Target, a bacterial patatin-like phospholipase family protein (possibly a single domain of it): MTVGLVLEGGGMRALFTAGVLVVFLTEGIRVEQIVGVSAGALYGVNYPSQQKGRALRYNKKYIKDKRYISLSNWVKTGNIVSTDFAYHQVPFELDPFDEETYEDTPTDFYAVVTNVETGQAEYPLIENAKEQIDVLRASGSMPFVSKVVPINGKQYLDGV

Starting binder, a 91-residue minibinder: NDDDPFDVIIVINPDDPEEAMDGYPNPVVDVMYADDIKKNKRLGKKAIKRYAKKRGKSKKGKKTVKDAKKLLKRLIKVAKKAKQILKDYGF

Modelled complex:
Amino acid sequence: MTVGLVLEGGGMRALFTAGVLVVFLTEGIRVEQIVGVSAGALYGVNYPSQQKGRALRYNKKYIKDKRYISLSNWVKTGNIVSTDFAYHQVPFELDPFDEETYEDTPTDFYAVVTNVETGQAEYPLIENAKEQIDVLRASGSMPFVSKVVPINGKQYLDGV
Amino acid sequence: NDDDPFDVIIVINPDDPEEAMDGYPNPVVDVMYADDIKKNKRLGKKAIKRYAKKRGKSKKGKKTVKDAKKLLKRLIKVAKKAKQILKDYGF
Repeated sequence: MTVGLVLEGGGMRALFTAGVLVVFLTEGIRVEQIVGVSAGALYGVNYPSQQKGRALRYNKKYIKDKRYISLSNWVKTGNIVSTDFAYHQVPFELDPFDEETYEDTPTDFYAVVTNVETGQAEYPLIENAKEQIDVLRASGSMPFVSKVVPINGKQYLDGV
Repeated sequence: NDDDPFDVIIVINPDDPEEAMDGYPNPVVDVMYADDIKKNKRLGKKAIKRYAKKRGKSKKGKKTVKDAKKLLKRLIKVAKKAKQILKDYGF
């Protein structure tokens, strides 16, 4: 049975999605393609990396840490979510993303972003989450609390 | 159908499972927001009924309906387990 998965956005509600994916991994529920929107993309990449509960773990650990998500970040940088802490320190050092397992898992993962210049949704395939971390950041970058994310000379925000 | 890329599409979307179904080539089994398990069950049954109305008379359609009913039952259990996992993390 061939299974596709759509992970809609929802802010903090996407932690439920992270919980669902923990059960998927635990019970061996196979998924061939994933399309992730906003928080759905940010947490969904942990399915093909096979890192059970990674999204729940770092959110629990850092939810009250001003380096992660804070009004201070927004005032200082224009981004309520810290670009450096959330998208570099966490996935590269503090709770490392398993890129090798991600690439080896036969699941295609697409993130939804909006090209702010055309107004059109785009569905980039995430072949390497660490190299394409700005695509994932763009998918999670909500208007009014985030700056646009430049990728290859184009400007992006979240996929809705 | 043999040309469809997916036998089943799972959507985690609390807002509009009918729009999700209309956008996909195969039946949609919806796993929704954890704190409304009854809504998730109801919406999943509605999706299967809609598919059965369109395609349920063929051999492929009957098998897909049967498999979708099994998957819905499994996904309701998944949603309950996911809710507990969130509670264990303090969310």

The site lay mostly near the target's N terminus and had two parts. One was a strand, Thr2 to Leu7, which paired through backbone hydrogen bonds with the binder's first strand. The other was a largely hydrophobic helical surface that included target Leu15, Phe16, Val20, Val23 and Phe24, with Glu27 and Ile29 at one end and Leu56 and Lys60 at the other. The binder's third helix lay along this surface. All structures and binding effects here were model predictions, and experiments might show something different.

Each design was made from, and compared with, the best sequence so far, called the baseline. The starting binder was the first baseline.

Design 1 was mutant p.Ala82Arg; predicted target binding was roughly preserved. Binder Ala82, in the third helix, lay against target Phe16, Gly19 and Val20, and arginine touched the same residues, presumably with the nonpolar stem of its side chain. Elsewhere, binder Met32 reached target Val20 and binder Tyr89 reached target Arg57, while the salt bridge from binder Arg74 to target Glu27 was among the contacts lost. The position tolerated a much longer residue without a net benefit, and the substitution was not kept.

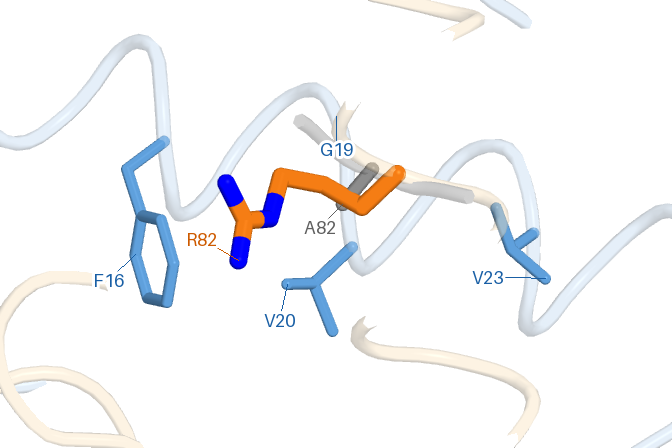
Binder p.Ala82Arg beside target Phe16, Gly19, Val20 and Val23, with the old side chain in gray, the new one in orange and target residues in blue. In every panel, a dashed line is a polar contact in that particular model; only those that persist from model to model count as bonds in the text.

In design 2, introducing p.Ile12Glu, p.Tyr24Phe and p.Arg74Glu into the binder decreased its predicted affinity for the target. The complex could not be modelled with confidence, so only the old contacts were informative. Binder Ile12, on the first strand, had sat among target Leu5, Leu7, Phe16, Thr17 and Val20, a poor environment for a carboxylate. Binder Arg74, in the third helix, had paired with target Glu27, which a glutamate would be expected to repel. Binder Tyr24, in a loop, had made no consistent contact. Either new charge could have been responsible, and none of the substitutions was kept.

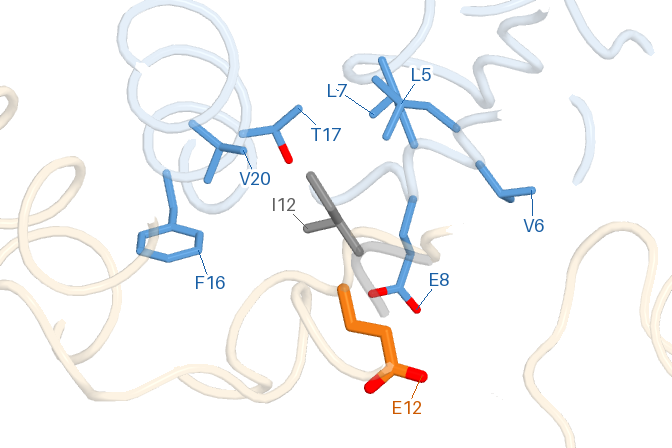
Binder p.Ile12Glu with target Leu5, Val6, Leu7, Glu8, Phe16, Thr17 and Val20.

For design 3, the computed binding call for p.Leu71Asp against the target was a loss. Binder Leu71, in the third helix, had rested on target Met1, and with aspartate there the binder had no reliable placement. A short, charged side chain probably could not replace that nonpolar contact and was costly to shield from water. Leucine stayed.

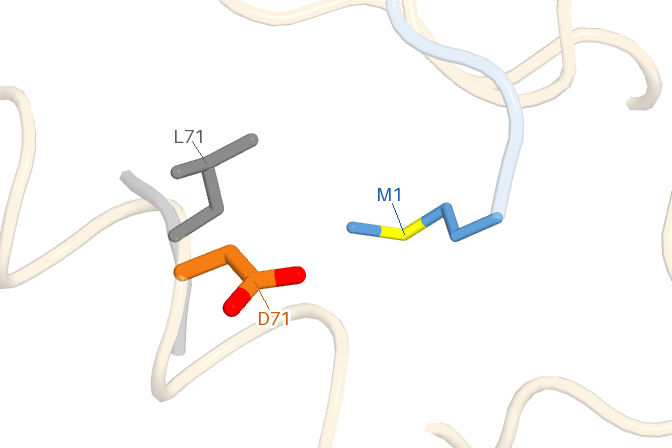
Binder p.Leu71Asp next to target Met1.

Design 4 was mutant p.Asp67Asn; modelled target binding was about the same. Binder residue 67, a helical turn before Leu71, touched target Met1 as either aspartate or asparagine. The two are similar in shape, so the result suggested that the negative charge mattered little there. The baseline did not change.

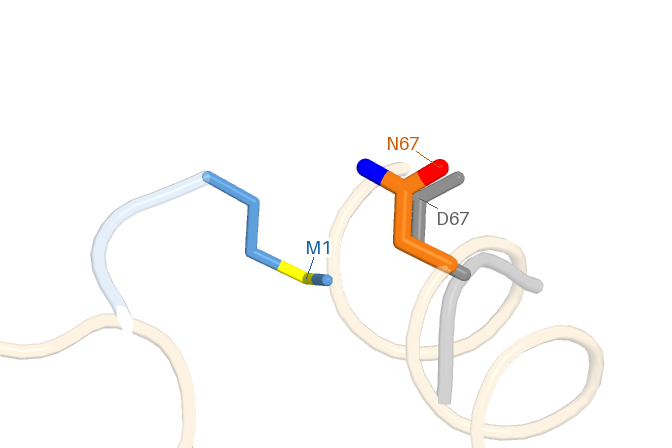
Binder p.Asp67Asn next to target Met1.

In design 5, introducing p.Leu71Phe into the binder greatly increased its predicted affinity for the target. Where leucine had reached only target Met1, the phenyl ring also met Val3 and Ile29. The larger hydrophobic group appeared to fill a nonpolar corner between the start of the target strand and the loop after the helix, which also fitted the poor result with aspartate. On the binder's first strand, Asn13 moved from target Glu8 to a hydrogen bond with the backbone of target Arg13, and Val11 came against target Glu8. This design became the baseline, carrying Phe71 forward.

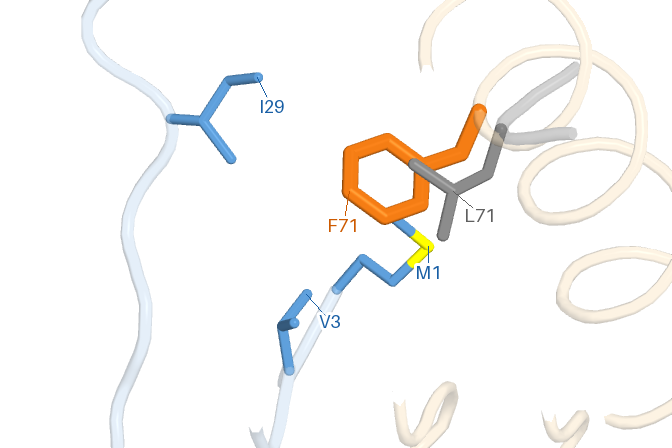
Binder p.Leu71Phe with target Met1, Val3 and Ile29.

For design 6, the predicted binding call for p.Val8Ile against the target was a large loss. Binder residue 8, on the first strand, kept its backbone hydrogen bonds to target Thr2 and Gly4 and its contact with Met1, and the extra carbon reached target Val3. Farther along, binder Asn13 lost its hydrogen bonds to target Arg13 and Thr17, while binder Pro14 and Asp15 came against that arginine. The added bulk may have nudged the strand, but the local contacts did not explain so large an effect. Valine was retained.

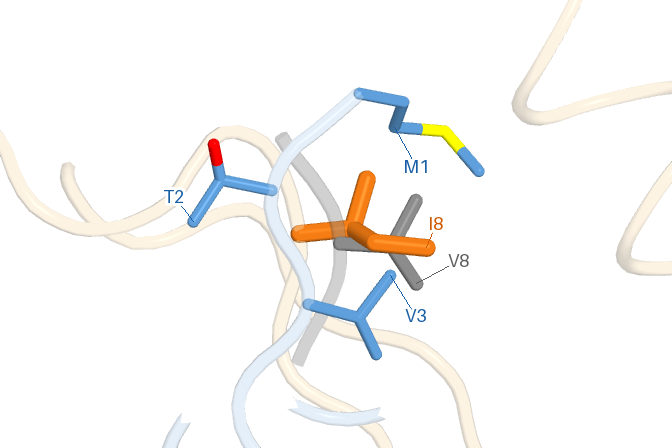
Binder p.Val8Ile with target Met1, Thr2 and Val3.

Design 7 was mutant p.Asp7Glu, p.Ile9Met and p.Leu86Arg; predicted target binding was enhanced. Binder Asp7, on the first strand, had touched target Met1 and hydrogen-bonded to Thr2. Glu7 sat at the opposite end of the target strand, where it paired with the backbone of target Glu8, formed a salt bridge with Arg13 and lay against Phe16. Binder residue 9 moved from target Gly4 to backbone pairing and side-chain contact with Val6. In the third helix, binder Arg86 kept the contacts that leucine had made with target Leu15 and Phe16.

These contacts implied that the binder strand had reversed direction, from parallel to antiparallel, while the third helix held the same surface. Binder Val8 now faced target Leu7 and Thr17, and binder Ile12 faced target Met1. This design alone could not divide the credit among its substitutions, and all three entered the baseline.

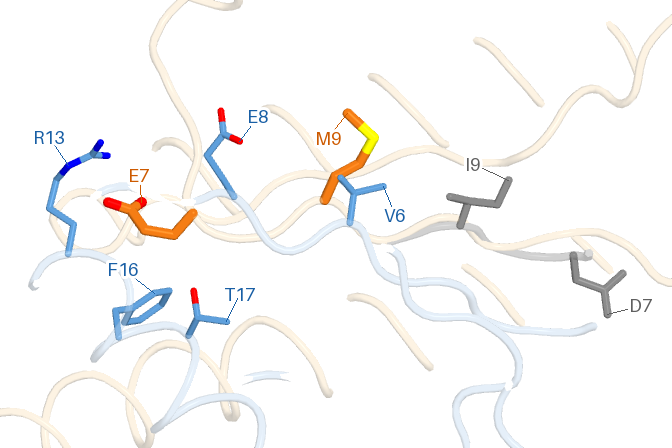
Binder p.Asp7Glu and p.Ile9Met with target Val6, Glu8, Arg13, Phe16 and Thr17, the old binder laid onto the new pose.

In design 8, introducing p.Met9Tyr, p.Ala68His and p.Arg74Leu into the binder sharply decreased its predicted affinity for the target. Binder Tyr9 touched target Gly4 and Val6 but lacked the backbone pairing that methionine had made with Val6. Binder Leu74 still reached target Ile29 but, having no polar group, gave up both the salt bridge to Glu27 and the hydrogen bond to its backbone. Binder residue 68, in the third helix, only grazed target Met1 before and after. The lost polar contacts were plausible causes, though their effects could not be separated. The baseline stood.

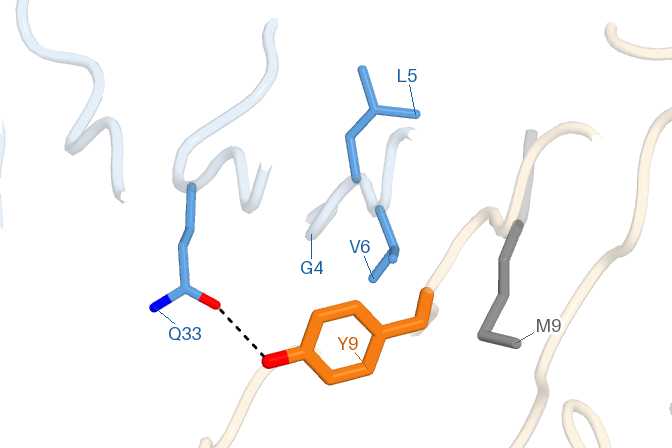
Binder p.Met9Tyr with target Gly4, Leu5, Val6 and Gln33, the old binder laid onto the new pose.

For design 9, the computed binding call for p.Glu7Asp against the target was a large loss. Binder residue 7 left target Glu8, Arg13 and Phe16 and returned to Met1 and Thr2, and binder Met32 lost target Phe16. The charge was unchanged and the side chain only one methylene shorter, so glutamate's reach probably mattered for meeting target Arg13 and supporting the reversed strand. This single reversion showed that the baseline depended on Glu7, which was retained.

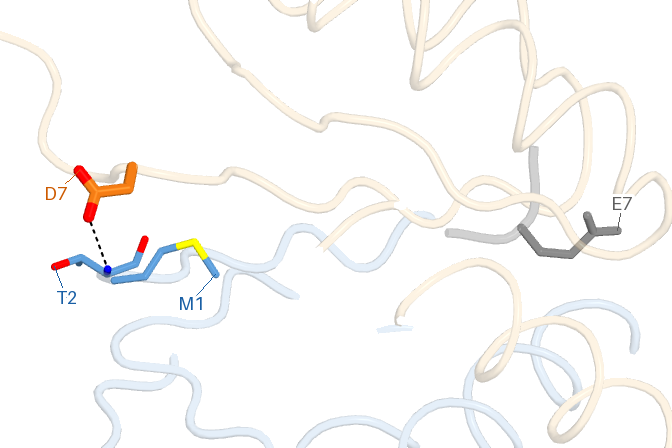
Binder p.Glu7Asp with target Met1 and Thr2, the old binder laid onto the new pose.

Design 10 was mutant p.Glu7Asp, p.Arg74Lys and p.Ala79Val; predicted target binding was greatly diminished. Binder Asp7 again settled at target Met1 and Thr2. Binder Lys74 touched target Ile29 but, despite its positive charge, made neither of arginine's interactions with Glu27. In the same helix, binder Val79 made fuller contact with target Phe16 than alanine had. Since p.Glu7Asp had caused a large predicted loss by itself, the other substitutions could not be judged separately. None was kept.

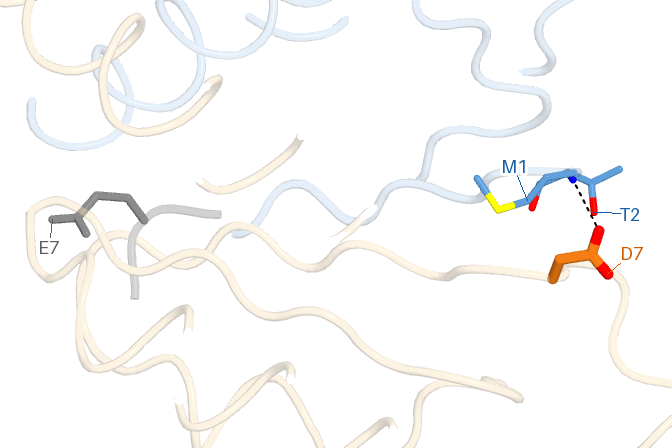
Binder p.Glu7Asp, one of this design's substitutions, with target Met1 and Thr2, the old binder laid onto the new pose.

In design 11, introducing p.Arg74Ile into the binder decreased its modelled affinity for the target. Isoleucine could offer target Glu27 neither a salt bridge nor a side-chain hydrogen bond, and it only brushed Ile29. This isolated change supported the view that arginine suited the spot, with a long stem to lie on target Ile29 and a guanidinium group to engage Glu27. Arg74 stayed.

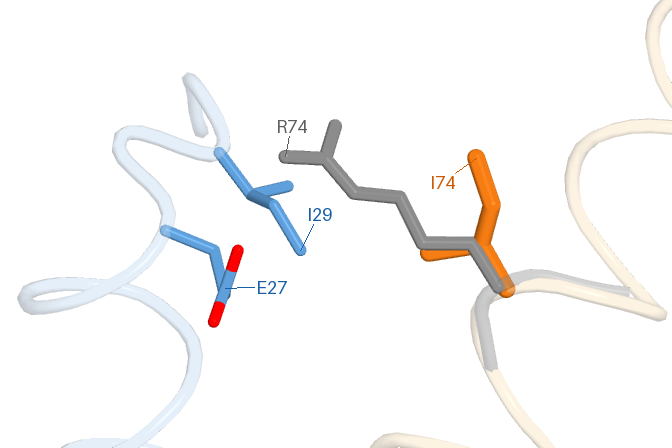
Binder p.Arg74Ile with target Glu27 and Ile29.

For design 12, the predicted binding call for p.Glu7Asp, p.Val8Ile and p.Arg86Leu against the target was a large loss. The binder strand took up its original pairing, with Asp7 at target Met1 and Thr2. Binder residue 8 left target Leu7 and Thr17 to touch Met1 and pair with Thr2 and Gly4. Binder Leu86 kept target Leu15 and Phe16 and added Leu56, but binder Met32 and Ala34 both lost target Phe16. Removing Glu7 could have accounted for the result, leaving the preference at position 86 unresolved. The baseline was unchanged.

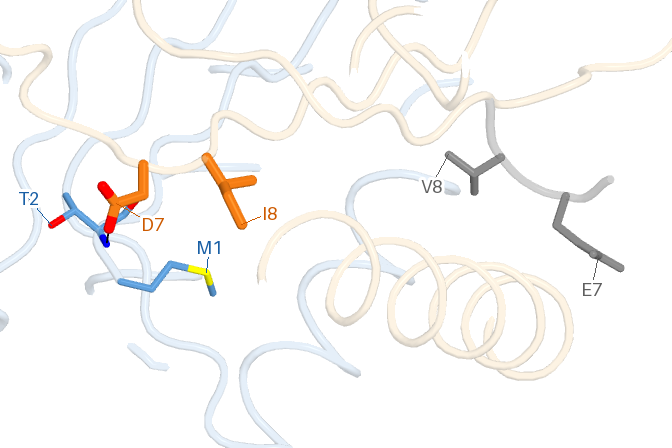
Binder p.Val8Ile and p.Glu7Asp with target Met1 and Thr2, the old binder laid onto the new pose.

Design 13 was mutant p.Phe71Tyr, p.Val78Ile and p.Tyr89Phe; computed target binding was strongly diminished. All three lay in the binder's third helix. Tyr71 kept target Met1 and Val3 but lost Ile29, and binder Ile78 kept target Val23 and Phe24 but lost Val20. Binder Phe89 touched target Leu56 and Lys60 as tyrosine had. A hydroxyl in the nonpolar corner or extra bulk at position 78 may have spoiled a close fit, but neither was tested alone. None of these was carried forward.

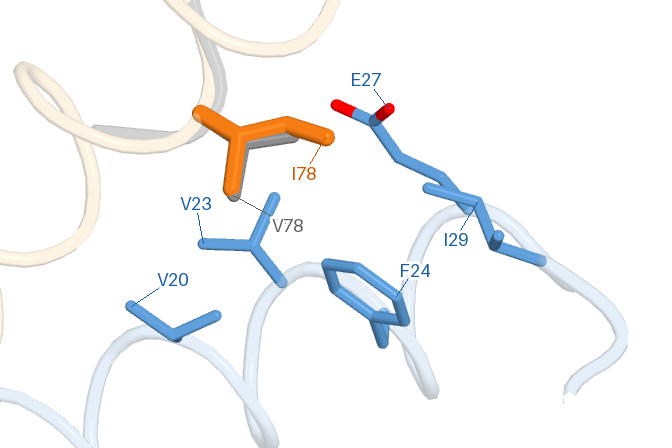
Binder p.Val78Ile with target Val20, Val23, Phe24, Glu27 and Ile29.

In design 14, introducing p.Glu7Arg, p.Ile12Phe and p.Arg86Tyr into the binder greatly decreased its predicted affinity for the target. Binder Arg7 formed a salt bridge with target Glu8, but the backbone pairing there was gone, as were the contacts with Arg13 and Phe16. Binder Phe12 lost isoleucine's contact with target Met1 and scarcely reached Thr2. Binder Tyr86 still lay on target Leu15 and Phe16. The strand seemed to remain reversed but less well anchored, although no single substitution could be blamed. The baseline stood.

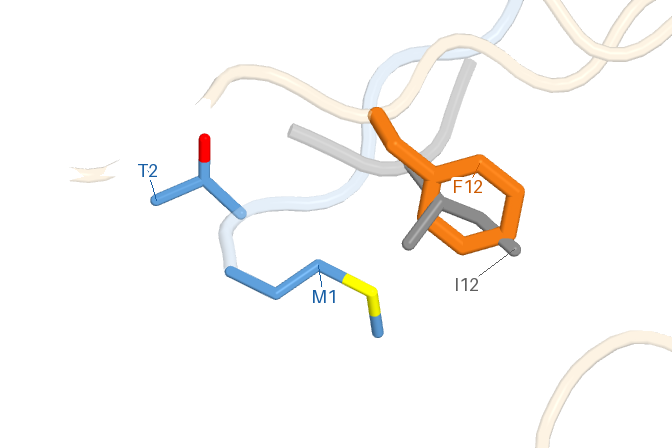
Binder p.Ile12Phe with target Met1 and Thr2.

For design 15, the modelled binding call for p.Met9Ile against the target was a loss. Like methionine, binder Ile9 paired with and lay against target Val6, so its own contacts did not explain the result. Nearby, binder Phe6 met target Arg13, binder Val8 met target Phe16, and binder Glu7 came close to the like charge of target Glu8. The stiffer, beta-branched residue may have shifted the strand enough to bring on that repulsion. Met9 was retained.

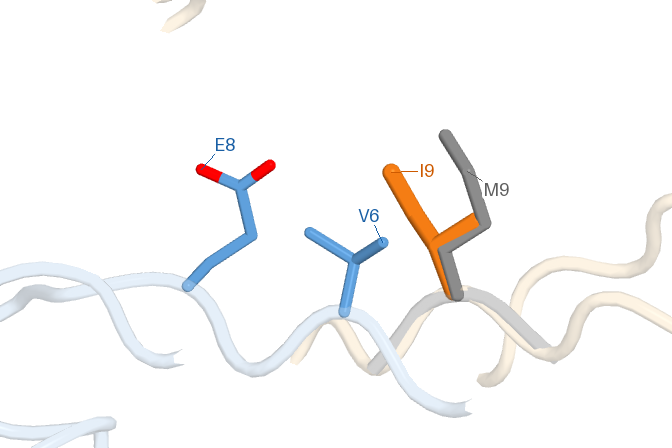
Binder p.Met9Ile with target Val6 and Glu8.

The best overall was design 7, which differed from the start by p.Asp7Glu, p.Ile9Met, p.Leu71Phe and p.Leu86Arg. Its interface was modelled with confidence, and its predicted binding was far better than that of the starting binder.

Final binder: NDDDPFEVMIVINPDDPEEAMDGYPNPVVDVMYADDIKKNKRLGKKAIKRYAKKRGKSKKGKKTVKDAKKFLKRLIKVAKKAKQIRKDYGF

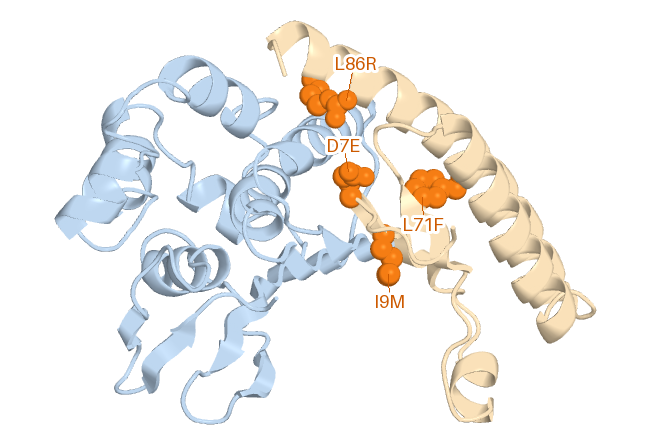
The whole final complex, with the target in pale blue, the binder in pale orange and the side chains that differ from the start as orange spheres.

The predictions favored a binder that paired a strand with the backbone of target Thr2, Gly4, Val6 and Glu8 and laid a helix over the adjacent hydrophobic surface. On the binder strand, in its antiparallel arrangement, they favored glutamate at position 7 to reach target Arg13 and flexible methionine at 9 against target Val6. On the binder helix, they favored phenylalanine at 71 to span target Met1, Val3 and Ile29, and arginine at 74 to engage target Glu27.

Binder Leu75, Val78, Ile85, Tyr89 and Phe91 supplied further nonpolar contact, and Lys81 also paired with target Glu27, though none was varied alone. Binder positions 67 and 82 tolerated the changes tried, and 86 reached target Leu15 and Phe16 as leucine, arginine or tyrosine. The predictions argued against aspartate at binder position 71, against shortening Glu7, and against isoleucine at 9, at 74 or, in the original strand arrangement, at 8. Even one added or removed carbon on the binder strand carried a large predicted cost, so substitutions there were best judged by the pairing of the whole strand as well as by their own contacts.